The target is an excisionase family DNA-binding protein from Micromonosporaceae, and the chain used here may be only one domain of it. Proteins of this family typically recognize DNA through a small helical fold.

Target sequence: METQSQDFVYTVAEAARQLKIGRTAMYELVMSGQVRSVTIGRSRRVPAKCIAEYLTQLLEQPADVPAAA

The binder was a nanobody, a single antibody domain that reaches its target mainly through three loops, CDR1, CDR2 and CDR3. Residues are numbered sequentially along each chain as shown, not by an antibody scheme.

Starting binder sequence: QVQLQESGGGLVQAGGSLRLSCAGSGRTDSIAYRAWFRQAPGKEREFVSSIILLDGNKVYRDSVKGRFTIARDNAANAVYLQMNSLKPEDTAVYYCAALDFSSPGYYWGQGTQVTVSS

Modelled complex:
């Protein structure tokens, strides 16, 4: 993996803050597997690329393009 | 309600460059994530690039890494996609997207056509 920003790794709390959701909501996404994560020692971390994977999963709906509010 | 408007598409020769823009308006303060997707005729929509608005962290599809650059202008409520070294396989309608994770809402632009001729 050679990209600089795609290798960035968040804590669960940091990821929640960046996505503007609560920590409990972020934790639920991580523990359900909707957002893939890694364990480093006893710490669970969320790589930036795993957030992008989740975004892609949410938006891969053939009937959702284009969408208005 | 968020509205997104793409611009900057067009016809370009292989090896050329284009810069796409996506202007956002409306209730954008809960939007955490902006992205570019593309869809060629008869193919599934595919991820191109994304950016987290608060810290500027970026992700690219492997096939565009090194050629495309996503950027943000939070004051203008806009994101951009600089596309260099374009190839015929980059030909597609490019869509920008915005995501509100809190009350999950997905917002798409109308799309802008990019055509790369050999």
């Amino acid at each position: 993996m050679e990209t600089q920003s795609q290798d960035f790794v968040y804590t669960v709390a940091e990821a929640a803050r960046q996505l503007k959701i609560g920590r409990t909501a972020m934790y639920e996404l991580v523990m359900s597997g909707q957002v893939r994560s890694v364990t480093i020692g006893r710490s669970r971390r969320v790589p930036a690329k795993c957030i992008a994977e989740y975004l892609t999963q949410l938006l891969e709906q053939p009937a959702d393009v284009p969408a208005a509010a | 309600q968020v509205q997104l408007q793409e611009s900057g598409g067009g016809l370009v020769q292989a090896g050329g460059s284009l810069r796409l823009s996506c202007a956002g308006s409306g209730r954008t303060d809960s939007i955490a994530y902006r992205a570019w997707f593309r869809q060629a005729p008869g193919k599934e929509r595919e991820f191109v690039s994304s950016i987290i608005l608060l810290d500027g962290n970026k992700v690219y599809r492997d096939s565009v890494k090194g050629r495309f650059t996503i950027a943000r202008d939070n004051a203008a409520n806009a994101v951009y996609l600089q596309m260099n070294s374009l190839k015929p396989e980059d030909t597609a309608v490019y869509y920008c997207a915005a995501l509100d994770f809190s009350s999950p809402g997905y917002y798409w632009g109308q799309g802008t056509q990019v055509t790369v001729s050999s």

The binding effects and structures described here were all predicted by computation; none was measured, and whether any of these designs truly binds is unknown.

The site on the target combined a helical surface with nearby loops. Its nonpolar part included A52, L55, L58 and L59. Around that lay more polar residues: S5, Q6, Y10, Q18, K20 and T56, with acidic E60 and D64 toward one end. In the starting model, the binder's CDR1 met the target's L19, K20 and L55, and its CDR2 lay across S5, Q6, Y10, Q18 and A52. From CDR3, F101 reached L19, I21 and Y54, while A97, L99 and Y106 covered L55, L58 and L59.

In each round, mutations were made on the parent, the running best design. A variant became the new parent only if it was predicted to bind better.

## Round 1: L54Y, N57S, Y106P

Relative to the parent, the combination of L54Y, N57S and Y106P was predicted to disfavor complex formation with the target, by a plain margin, so the parent stayed. In the parent, L54 in CDR2 lay against the target's Q18 and K20, N57 touched S5 and hydrogen-bonded to Y10, and Y106 in CDR3 covered L58 and L59. The variant's model was too uncertain to show what replaced these contacts. One possible factor is that proline's short side chain offered less reach toward the leucines than tyrosine, but the three changes were not separated.

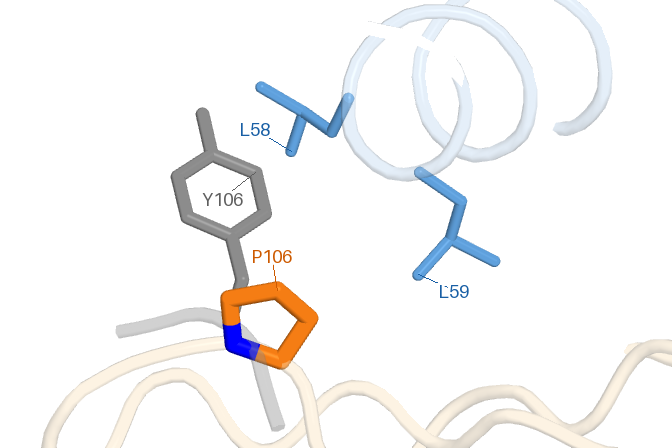
Close-up of Y106P, with the old side chain in gray, the new one in orange, and the target's L58 and L59 in blue. In every panel, a dashed line is a polar contact in that particular model; the text goes by what most predictions agree on, which may be fewer bonds.

## Round 2: S50H, A97W, Y107V

Of the two, the parent and the variant carrying S50H, A97W and Y107V, the predicted better binder was the parent, by a large margin, and it was kept. A97 in CDR3 had rested its small side chain on the target's L59. S50 in CDR2 only grazed A52, and Y107 had no steady contact. No reliable interface emerged for the variant. Tryptophan is far larger than alanine, so crowding near L59 is a reasonable inference, though S50H also added bulk.

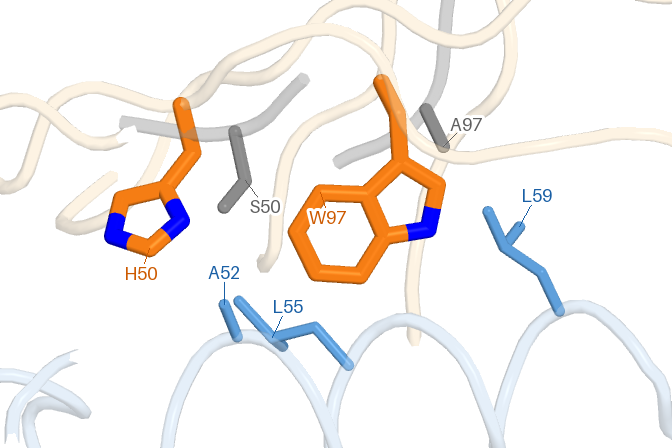
Close-up of S50H and A97W, with the target's A52, L55 and L59.

## Round 3: V59W, L99W

Here V59W and L99W together were predicted to keep binding about steady, and the parent was not replaced. Both positions gained aromatic surface. In CDR2, V59 had touched the target's Q6 and A52; W59 kept both and added A48. In CDR3, L99 had met L55, and W99 added L58. The binder's K65 also gained a hydrogen bond to Q6. The extra contacts brought no clear predicted gain, and the model does not show what offset them.

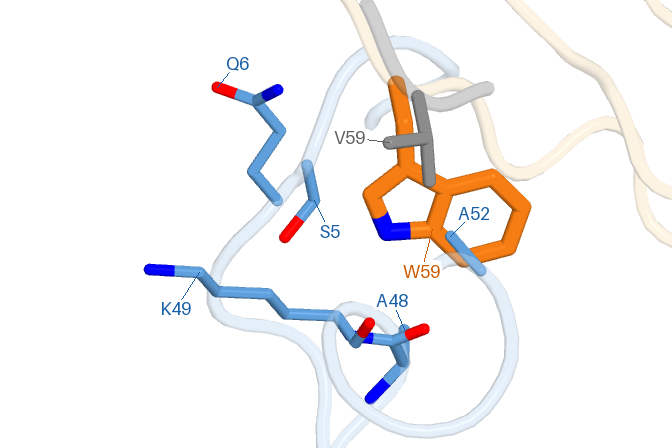
Close-up of V59W, with the target's S5, Q6, A48, K49 and A52.

## Round 4: D29Y, N57D, K58Q, S102N

Consider D29Y, N57D, K58Q and S102N. Relative to the parent, the predicted affinity of this binder for the target was lowered, and by a lot; the parent remained. D29 in CDR1 and K58 in CDR2 had used their backbones to hydrogen-bond to the target's K20 and S5, respectively. N57 touched S5 and hydrogen-bonded to Y10, while S102 made only slight contact with K20. The new contacts could not be read with confidence. N57D put a negative charge where a neutral side chain had been, which may have suited the spot poorly, but three other changes came with it.

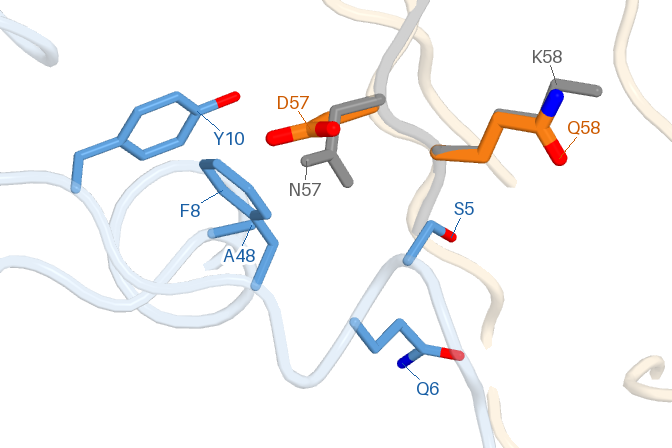
Close-up of N57D and K58Q, with the variant laid onto the earlier design's pose and the target's S5, Q6, F8, Y10 and A48 shown.

## Round 5: V59N, F101H, Y106E

For the binder carrying V59N, F101H and Y106E, the predicted association with the target was strongly disfavored relative to the parent, which was retained. The parent's V59 touched Q6 and A52, its F101 sat among the target's L19, I21 and Y54, and its Y106 covered L58 and L59. The variant gave no dependable picture of the interface. All three replacements were more polar or charged, a likely poor match for largely nonpolar surroundings, although their separate effects are unknown.

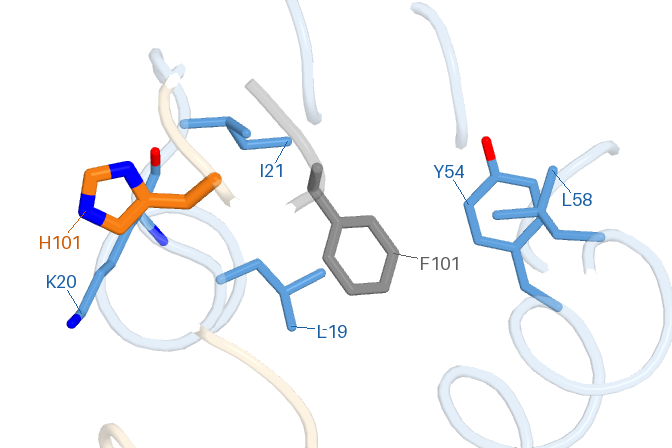
Close-up of F101H, with the variant laid onto the earlier design's pose and the target's L19, K20, I21, Y54 and L58 shown.

## Round 6: S30A, N57D, K58I

Relative to the parent, S30A, N57D and K58I together were predicted to disfavor complex formation with the target by a large margin, leaving the parent in place. S30 in CDR1 had made only marginal contact with K20. The CDR2 pair mattered more to the starting interface: N57 touched S5 and hydrogen-bonded to Y10, and K58 hydrogen-bonded to S5 through its backbone. The variant's own contacts remained unresolved. N57D had appeared in round 4 as well, so its added negative charge is again a suspect, but K58 was changed both times.

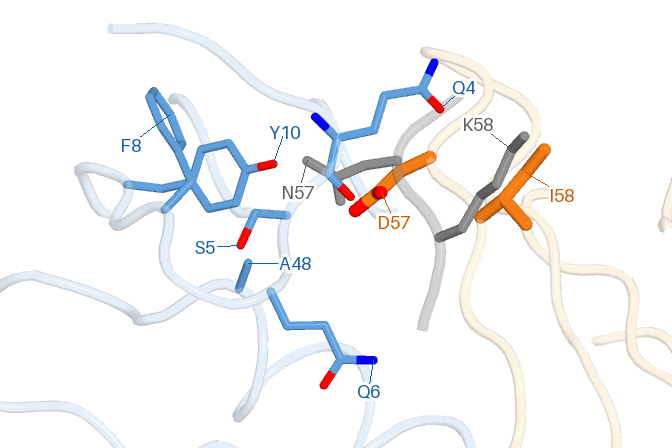
Close-up of N57D and K58I, with the target's Q4, S5, Q6, F8, Y10 and A48.

## Round 7: S30A, V59T, Y106F, Y107F

Of the two, the parent and the variant with S30A, V59T, Y106F and Y107F, the predicted better binder was plainly the parent, and it carried forward. V59 had contacted Q6 and A52, and Y106 had covered L58 and L59. S30 met K20 only lightly, and Y107 had no lasting contact. The model of the variant was not firm enough to reveal new contacts. V59T put a more polar side chain beside A52, a possible cost. Y106F kept the aromatic ring and lost only the hydroxyl, so the old contacts with the leucines do not explain the result.

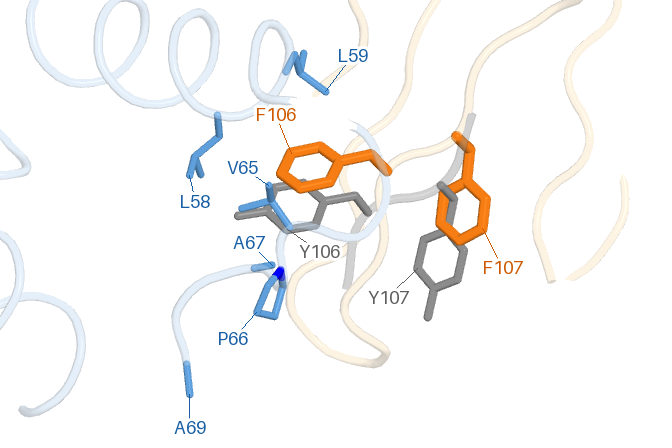
Close-up of Y106F and Y107F, with the target's L58, L59, V65, P66, A67 and A69.

## Round 8: D29E, A35P, A97S, S102H

Here D29E, A35P, A97S and S102H were together predicted to lower binding plainly, and the parent held its place. D29 had hydrogen-bonded to the target's K20 through its backbone, while A97 rested on L59. S102 grazed K20, and A35 had no steady contact. The variant yielded no reliable set of replacements. Serine is more polar than alanine, which may have suited L59 less well, but this small change cannot be separated from the other three.

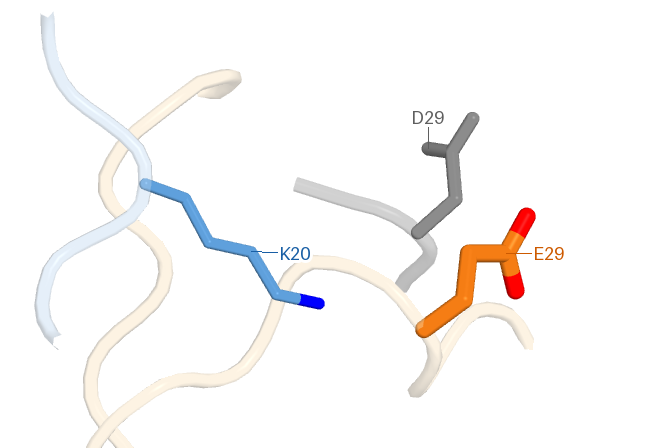
Close-up of D29E, with the target's K20.

## Round 9: V59Y, F101Y, S102F

Consider V59Y, F101Y and S102F. Relative to the parent, the predicted affinity of this binder for the target was lowered substantially, so the parent was unchanged. V59 had met Q6 and A52, F101 had filled a place beside L19, I21 and Y54, and S102 had lightly touched K20. What the new side chains did could not be established. F101Y added a polar hydroxyl in a mostly nonpolar setting, a plausible drawback, while the other two mutations added considerable bulk.

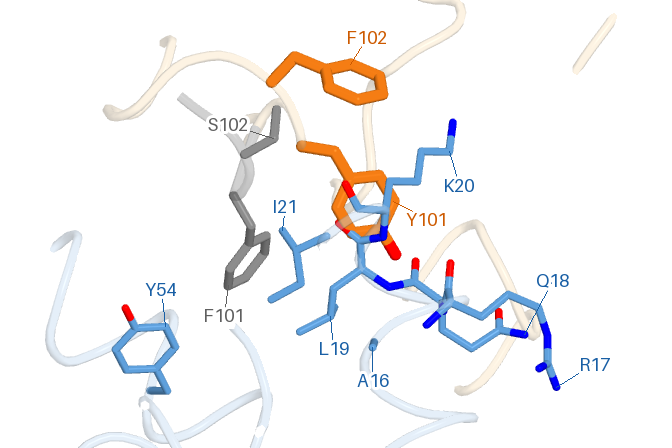
Close-up of F101Y and S102F, with the variant laid onto the earlier design's pose and the target's A16, R17, Q18, L19, K20, I21 and Y54 shown.

## Round 10: D29I, I31L, I52T

For the binder carrying D29I, I31L and I52T, the predicted association with the target was plainly disfavored relative to the parent, which stayed. In CDR1, both D29 and I31 had hydrogen-bonded to K20 through their backbones, so those bonds did not depend directly on their side chains. In CDR2, I52 had lain against Y10 and Q18. The variant's interface was left unclear. Threonine is smaller and more polar than isoleucine, so I52T may have given up useful nonpolar contact.

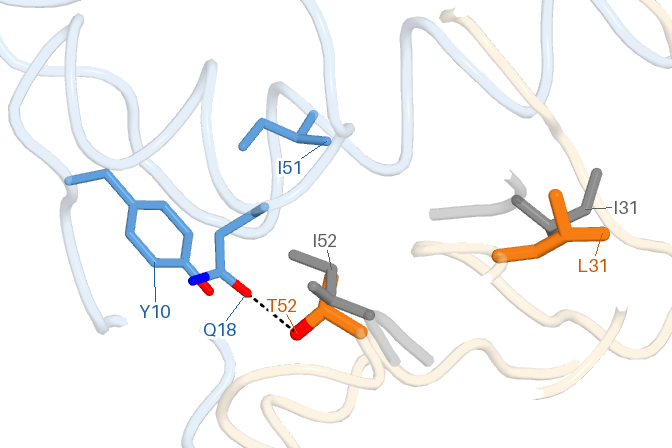
Close-up of I52T and I31L, with the target's Y10, Q18 and I51.

## Round 11: A35K, N57W, Y107L

Relative to the parent, the set A35K, N57W and Y107L was predicted to disfavor complex formation with the target by a large margin, and the parent survived. Neither A35 nor Y107 had held a steady contact. N57 had touched S5 and hydrogen-bonded to Y10, so it was the mutated position with the clearest role at the interface. No trustworthy new contacts could be assigned. Tryptophan's much greater size may have fitted poorly there, though the other mutations could also have contributed.

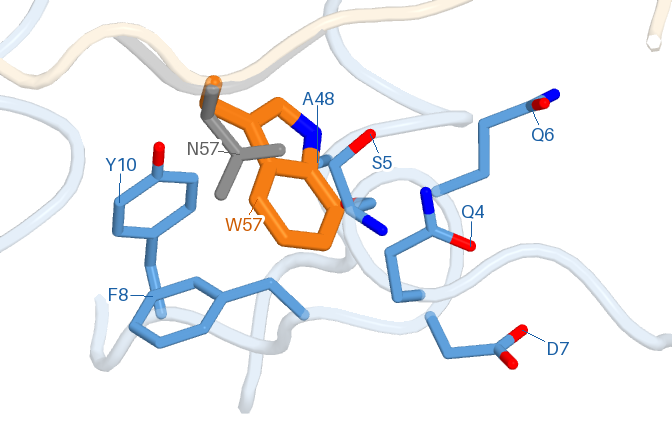
Close-up of N57W, with the variant laid onto the earlier design's pose and the target's Q4, S5, Q6, D7, F8, Y10 and A48 shown.

## Round 12: S30G, A32V, Y106K

Of the two, the parent and the variant with S30G, A32V and Y106K, the predicted better binder was the variant, by a plain margin, and it became the new parent. V32 kept A32's contacts with L19 and K20, while G30 lost S30's slight touch. The largest rearrangement was at 106: tyrosine had covered L58 and L59, whereas the lysine side chain hydrogen-bonded to the backbone of the target's L58, Q61 and A63 and also touched L59 and V65. Lysine's long, polar side chain plausibly suited this exposed backbone. The backbone hydrogen bond from I31 to K20 was lost.

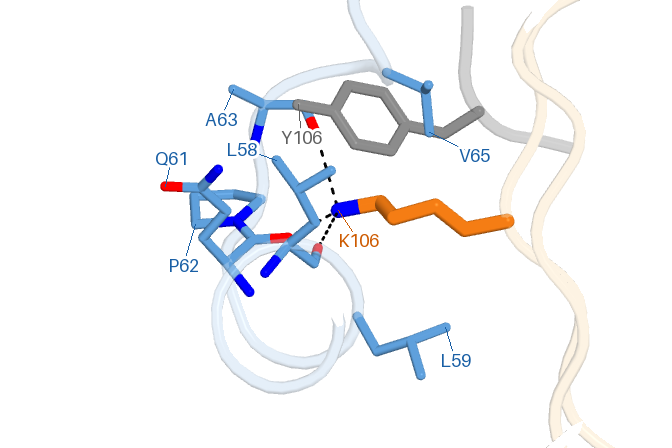
Close-up of Y106K, with the target's L58, L59, Q61, P62, A63 and V65.

## Round 13: A97V, F101R, S102D, P104T

Here A97V, F101R, S102D and P104T were predicted to lower binding plainly, so the round 12 design remained the parent. F101 had touched L19, I21, L55, L58 and V65; R101 met only K20. V97 kept the contact with L59, but T104 lost P104's contact with V65, and K106 lost its hydrogen bond to the backbone of Q61. A positively charged arginine beside the target's positively charged K20 was a likely poor exchange for phenylalanine's nonpolar contacts.

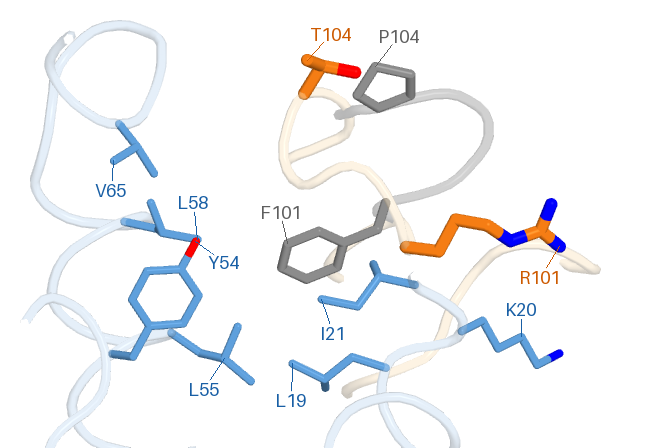
Close-up of F101R and P104T, with the target's L19, K20, I21, Y54, L55, L58 and V65.

## Round 14: Y33V, N57T, K58T

Consider Y33V, N57T and K58T. Relative to the parent, the predicted affinity of this binder for the target was plainly lowered, and the parent was kept. The whole pose shifted. V33 kept Y33's contact with L55 and added L59, and T57 touched S5 in place of N57's hydrogen bond to the backbone there. K58's backbone bond to Q6 disappeared. S50 gained a hydrogen bond to T56, but I52 lost Y10 and Q18. With gains and losses mixed, the contacts do not settle the cause.

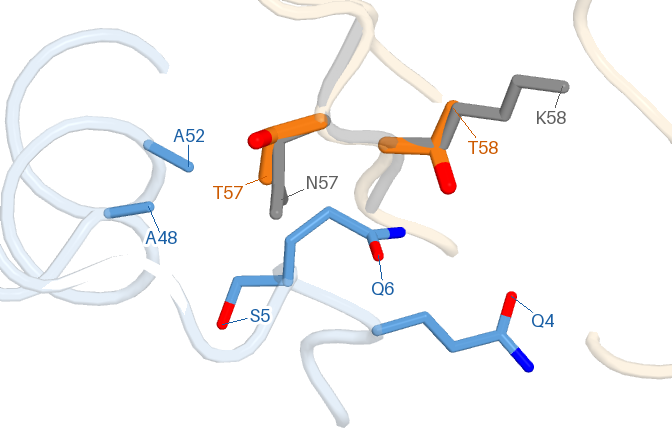
Close-up of N57T and K58T, with the old binder laid onto the new pose and the target's Q4, S5, Q6, A48 and A52 shown.

## Round 15: Y33V, K58T

For the binder carrying Y33V and K58T, the predicted association with the target was strongly disfavored relative to the parent, which again stayed. V33 still met L55, but T58 lost the backbone bond to Q6, and the neighboring D55 lost its contacts with Y10 and Q18. Losing those polar contacts may have contributed. This was round 14 without N57T, and it fared worse, so N57T appeared to soften the predicted loss in this setting.

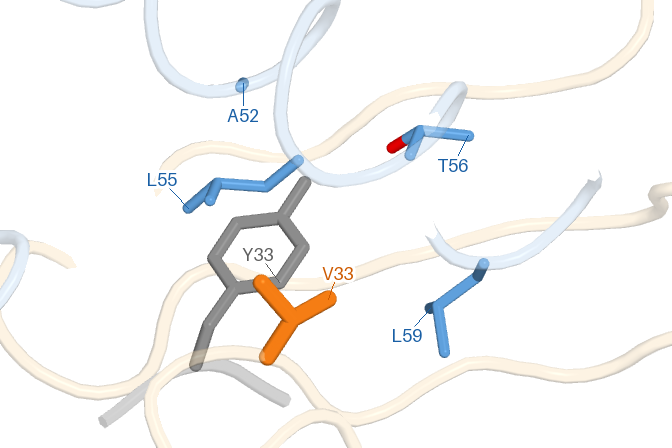
Close-up of Y33V, with the target's A52, L55, T56 and L59.

## Round 16: I31V, I52V, N57T, K58T

Relative to the parent, I31V, I52V, N57T and K58T together were predicted to favor complex formation with the target plainly, and the variant became the parent. V52 exchanged I52's contacts with Y10 and Q18 for one with A52. T57 grazed S5, Q6, A48 and A52, while T58 had no steady contact. Y33, unchanged, gained hydrogen bonds to T56. The smaller side chains at 52 and 57 may have suited the alanine-rich surface. N57T and K58T had also been present in round 14, so their value seemed to depend on the accompanying residues.

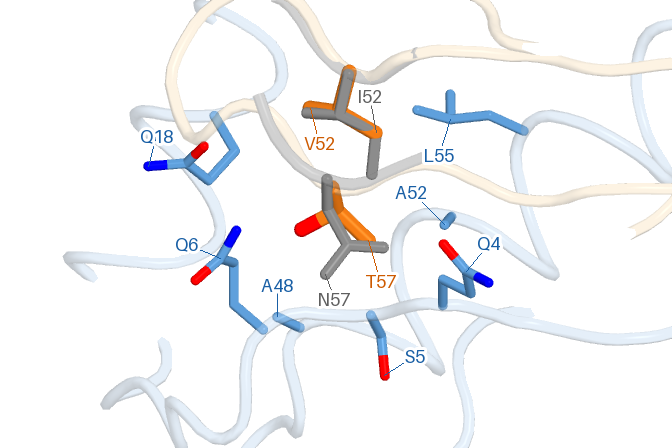
Close-up of N57T and I52V, with the old binder laid onto the new pose and the target's Q4, S5, Q6, Q18, A48, A52 and L55 shown.

## Round 17: Y33V, L54S

Of the two, the parent and the variant carrying Y33V and L54S, the predicted better binder was plainly the variant, which became the parent. V33 kept L55 and L59 but gave up Y33's contact and hydrogen bonds with T56; S50 now hydrogen-bonded to T56 instead. S54 replaced L54's contact with Q18 by a hydrogen bond, a sensible match between two polar side chains. Y33V had been present in two losing sets, so here, too, its surroundings seemed to matter.

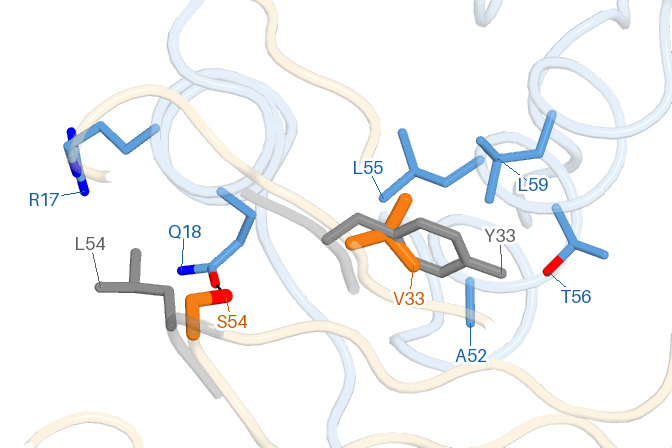
Close-up of Y33V and L54S, with the target's R17, Q18, A52, L55, T56 and L59.

## Round 18: G56A, F101V, P104R

Here G56A, F101V and P104R together were predicted to raise binding plainly, and the variant became the parent. The contacts, however, grew sparser. V101 kept only I21 from F101's wider set, R104 lost P104's contact with V65, and neither G56 nor A56 had a steady contact. L99 and K106 also lost some contacts. Valine at least preserved a nonpolar side chain at 101, but the contacts do not explain the predicted gain.

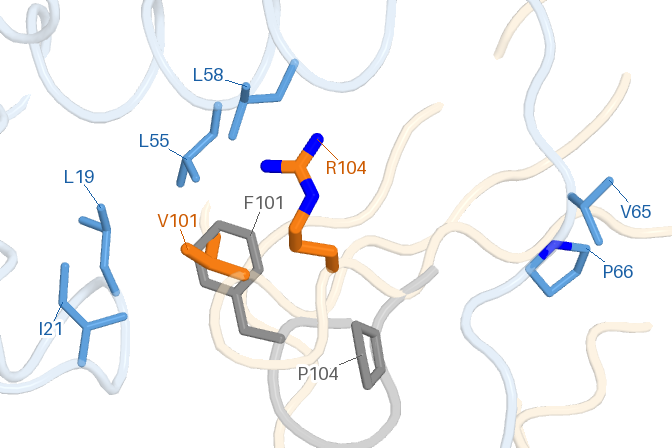
Close-up of F101V and P104R, with the target's L19, I21, L55, L58, V65 and P66.

## Round 19: G30K, A97L, Y107H

Consider G30K, A97L and Y107H. Relative to the parent, the predicted affinity of this binder for the target was greatly lowered, and the parent was retained. K30 touched K20 as lightly as G30 had, and H107, like Y107, made no steady contact. L97 rested more fully on L59, V101 gained L58, and K106 regained L59. More contact therefore accompanied a weaker prediction. Leucine's added size at 97 may have carried a cost that the contact pattern does not reveal.

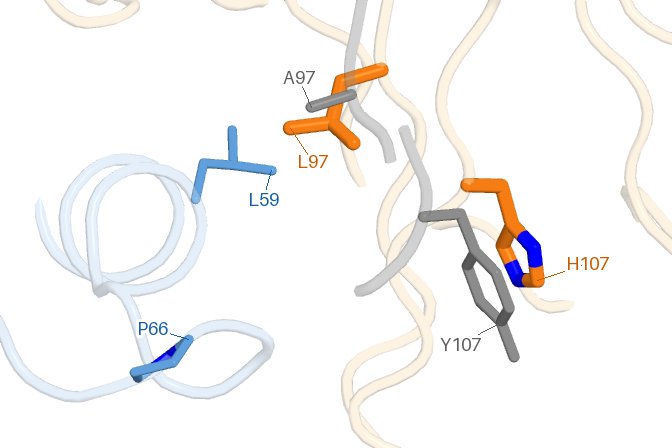
Close-up of A97L and Y107H, with the target's L59 and P66.

## The final design

The round 18 design was the overall best, with predicted binding far better than that of the starting nanobody.

Final binder sequence: QVQLQESGGGLVQAGGSLRLSCAGSGRTDGVVVRAWFRQAPGKEREFVSSIVLSDATTVYRDSVKGRFTIARDNAANAVYLQMNSLKPEDTAVYYCAALDVSSRGKYWGQGTQVTVSS

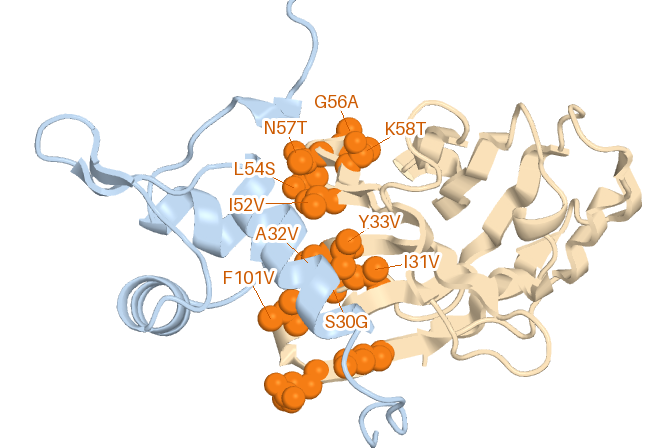
The whole final complex, with the target in pale blue, the binder in pale orange, and the side chains that differ from the start as orange spheres.

## What this target wants from a binder

The predictions favor compact nonpolar side chains over the target's helical surface. In the final model, V32, V33, V52 and V59 met its A52 and L55 region, while L99 covered L58 and L59. Valine at 33 came with losses in two earlier sets and a gain in a later one, so it should be judged together with its neighbors. Position 59 tolerated tryptophan alongside L99W, but its other replacements appeared only in losing combinations.

Around that nonpolar center, small polar side chains were favored. S54 hydrogen-bonded to Q18, S50 to T56, and D55 to Y10. T57 and T58 reached Q6, with T57 also touching A52. At 57, aspartate and tryptophan appeared only in sets with large predicted losses, making added negative charge or great bulk poor first choices.

At 106, the predictions favored lysine, which in the final model hydrogen-bonded to the backbone of L58 and formed a salt bridge with D64. Proline, glutamate and phenylalanine all came in losing sets, but never alone. At 101, a nonpolar side chain looked preferable: valine came with a gain, whereas histidine, tyrosine and arginine came with losses.

Position 97 is best left as alanine for now, since larger residues and serine all accompanied losses. The same caution applies to S102 and Y107, although neither was tested alone. Finally, adding contacts is not a sufficient goal: round 18 improved the prediction with fewer, and round 19 worsened it with more.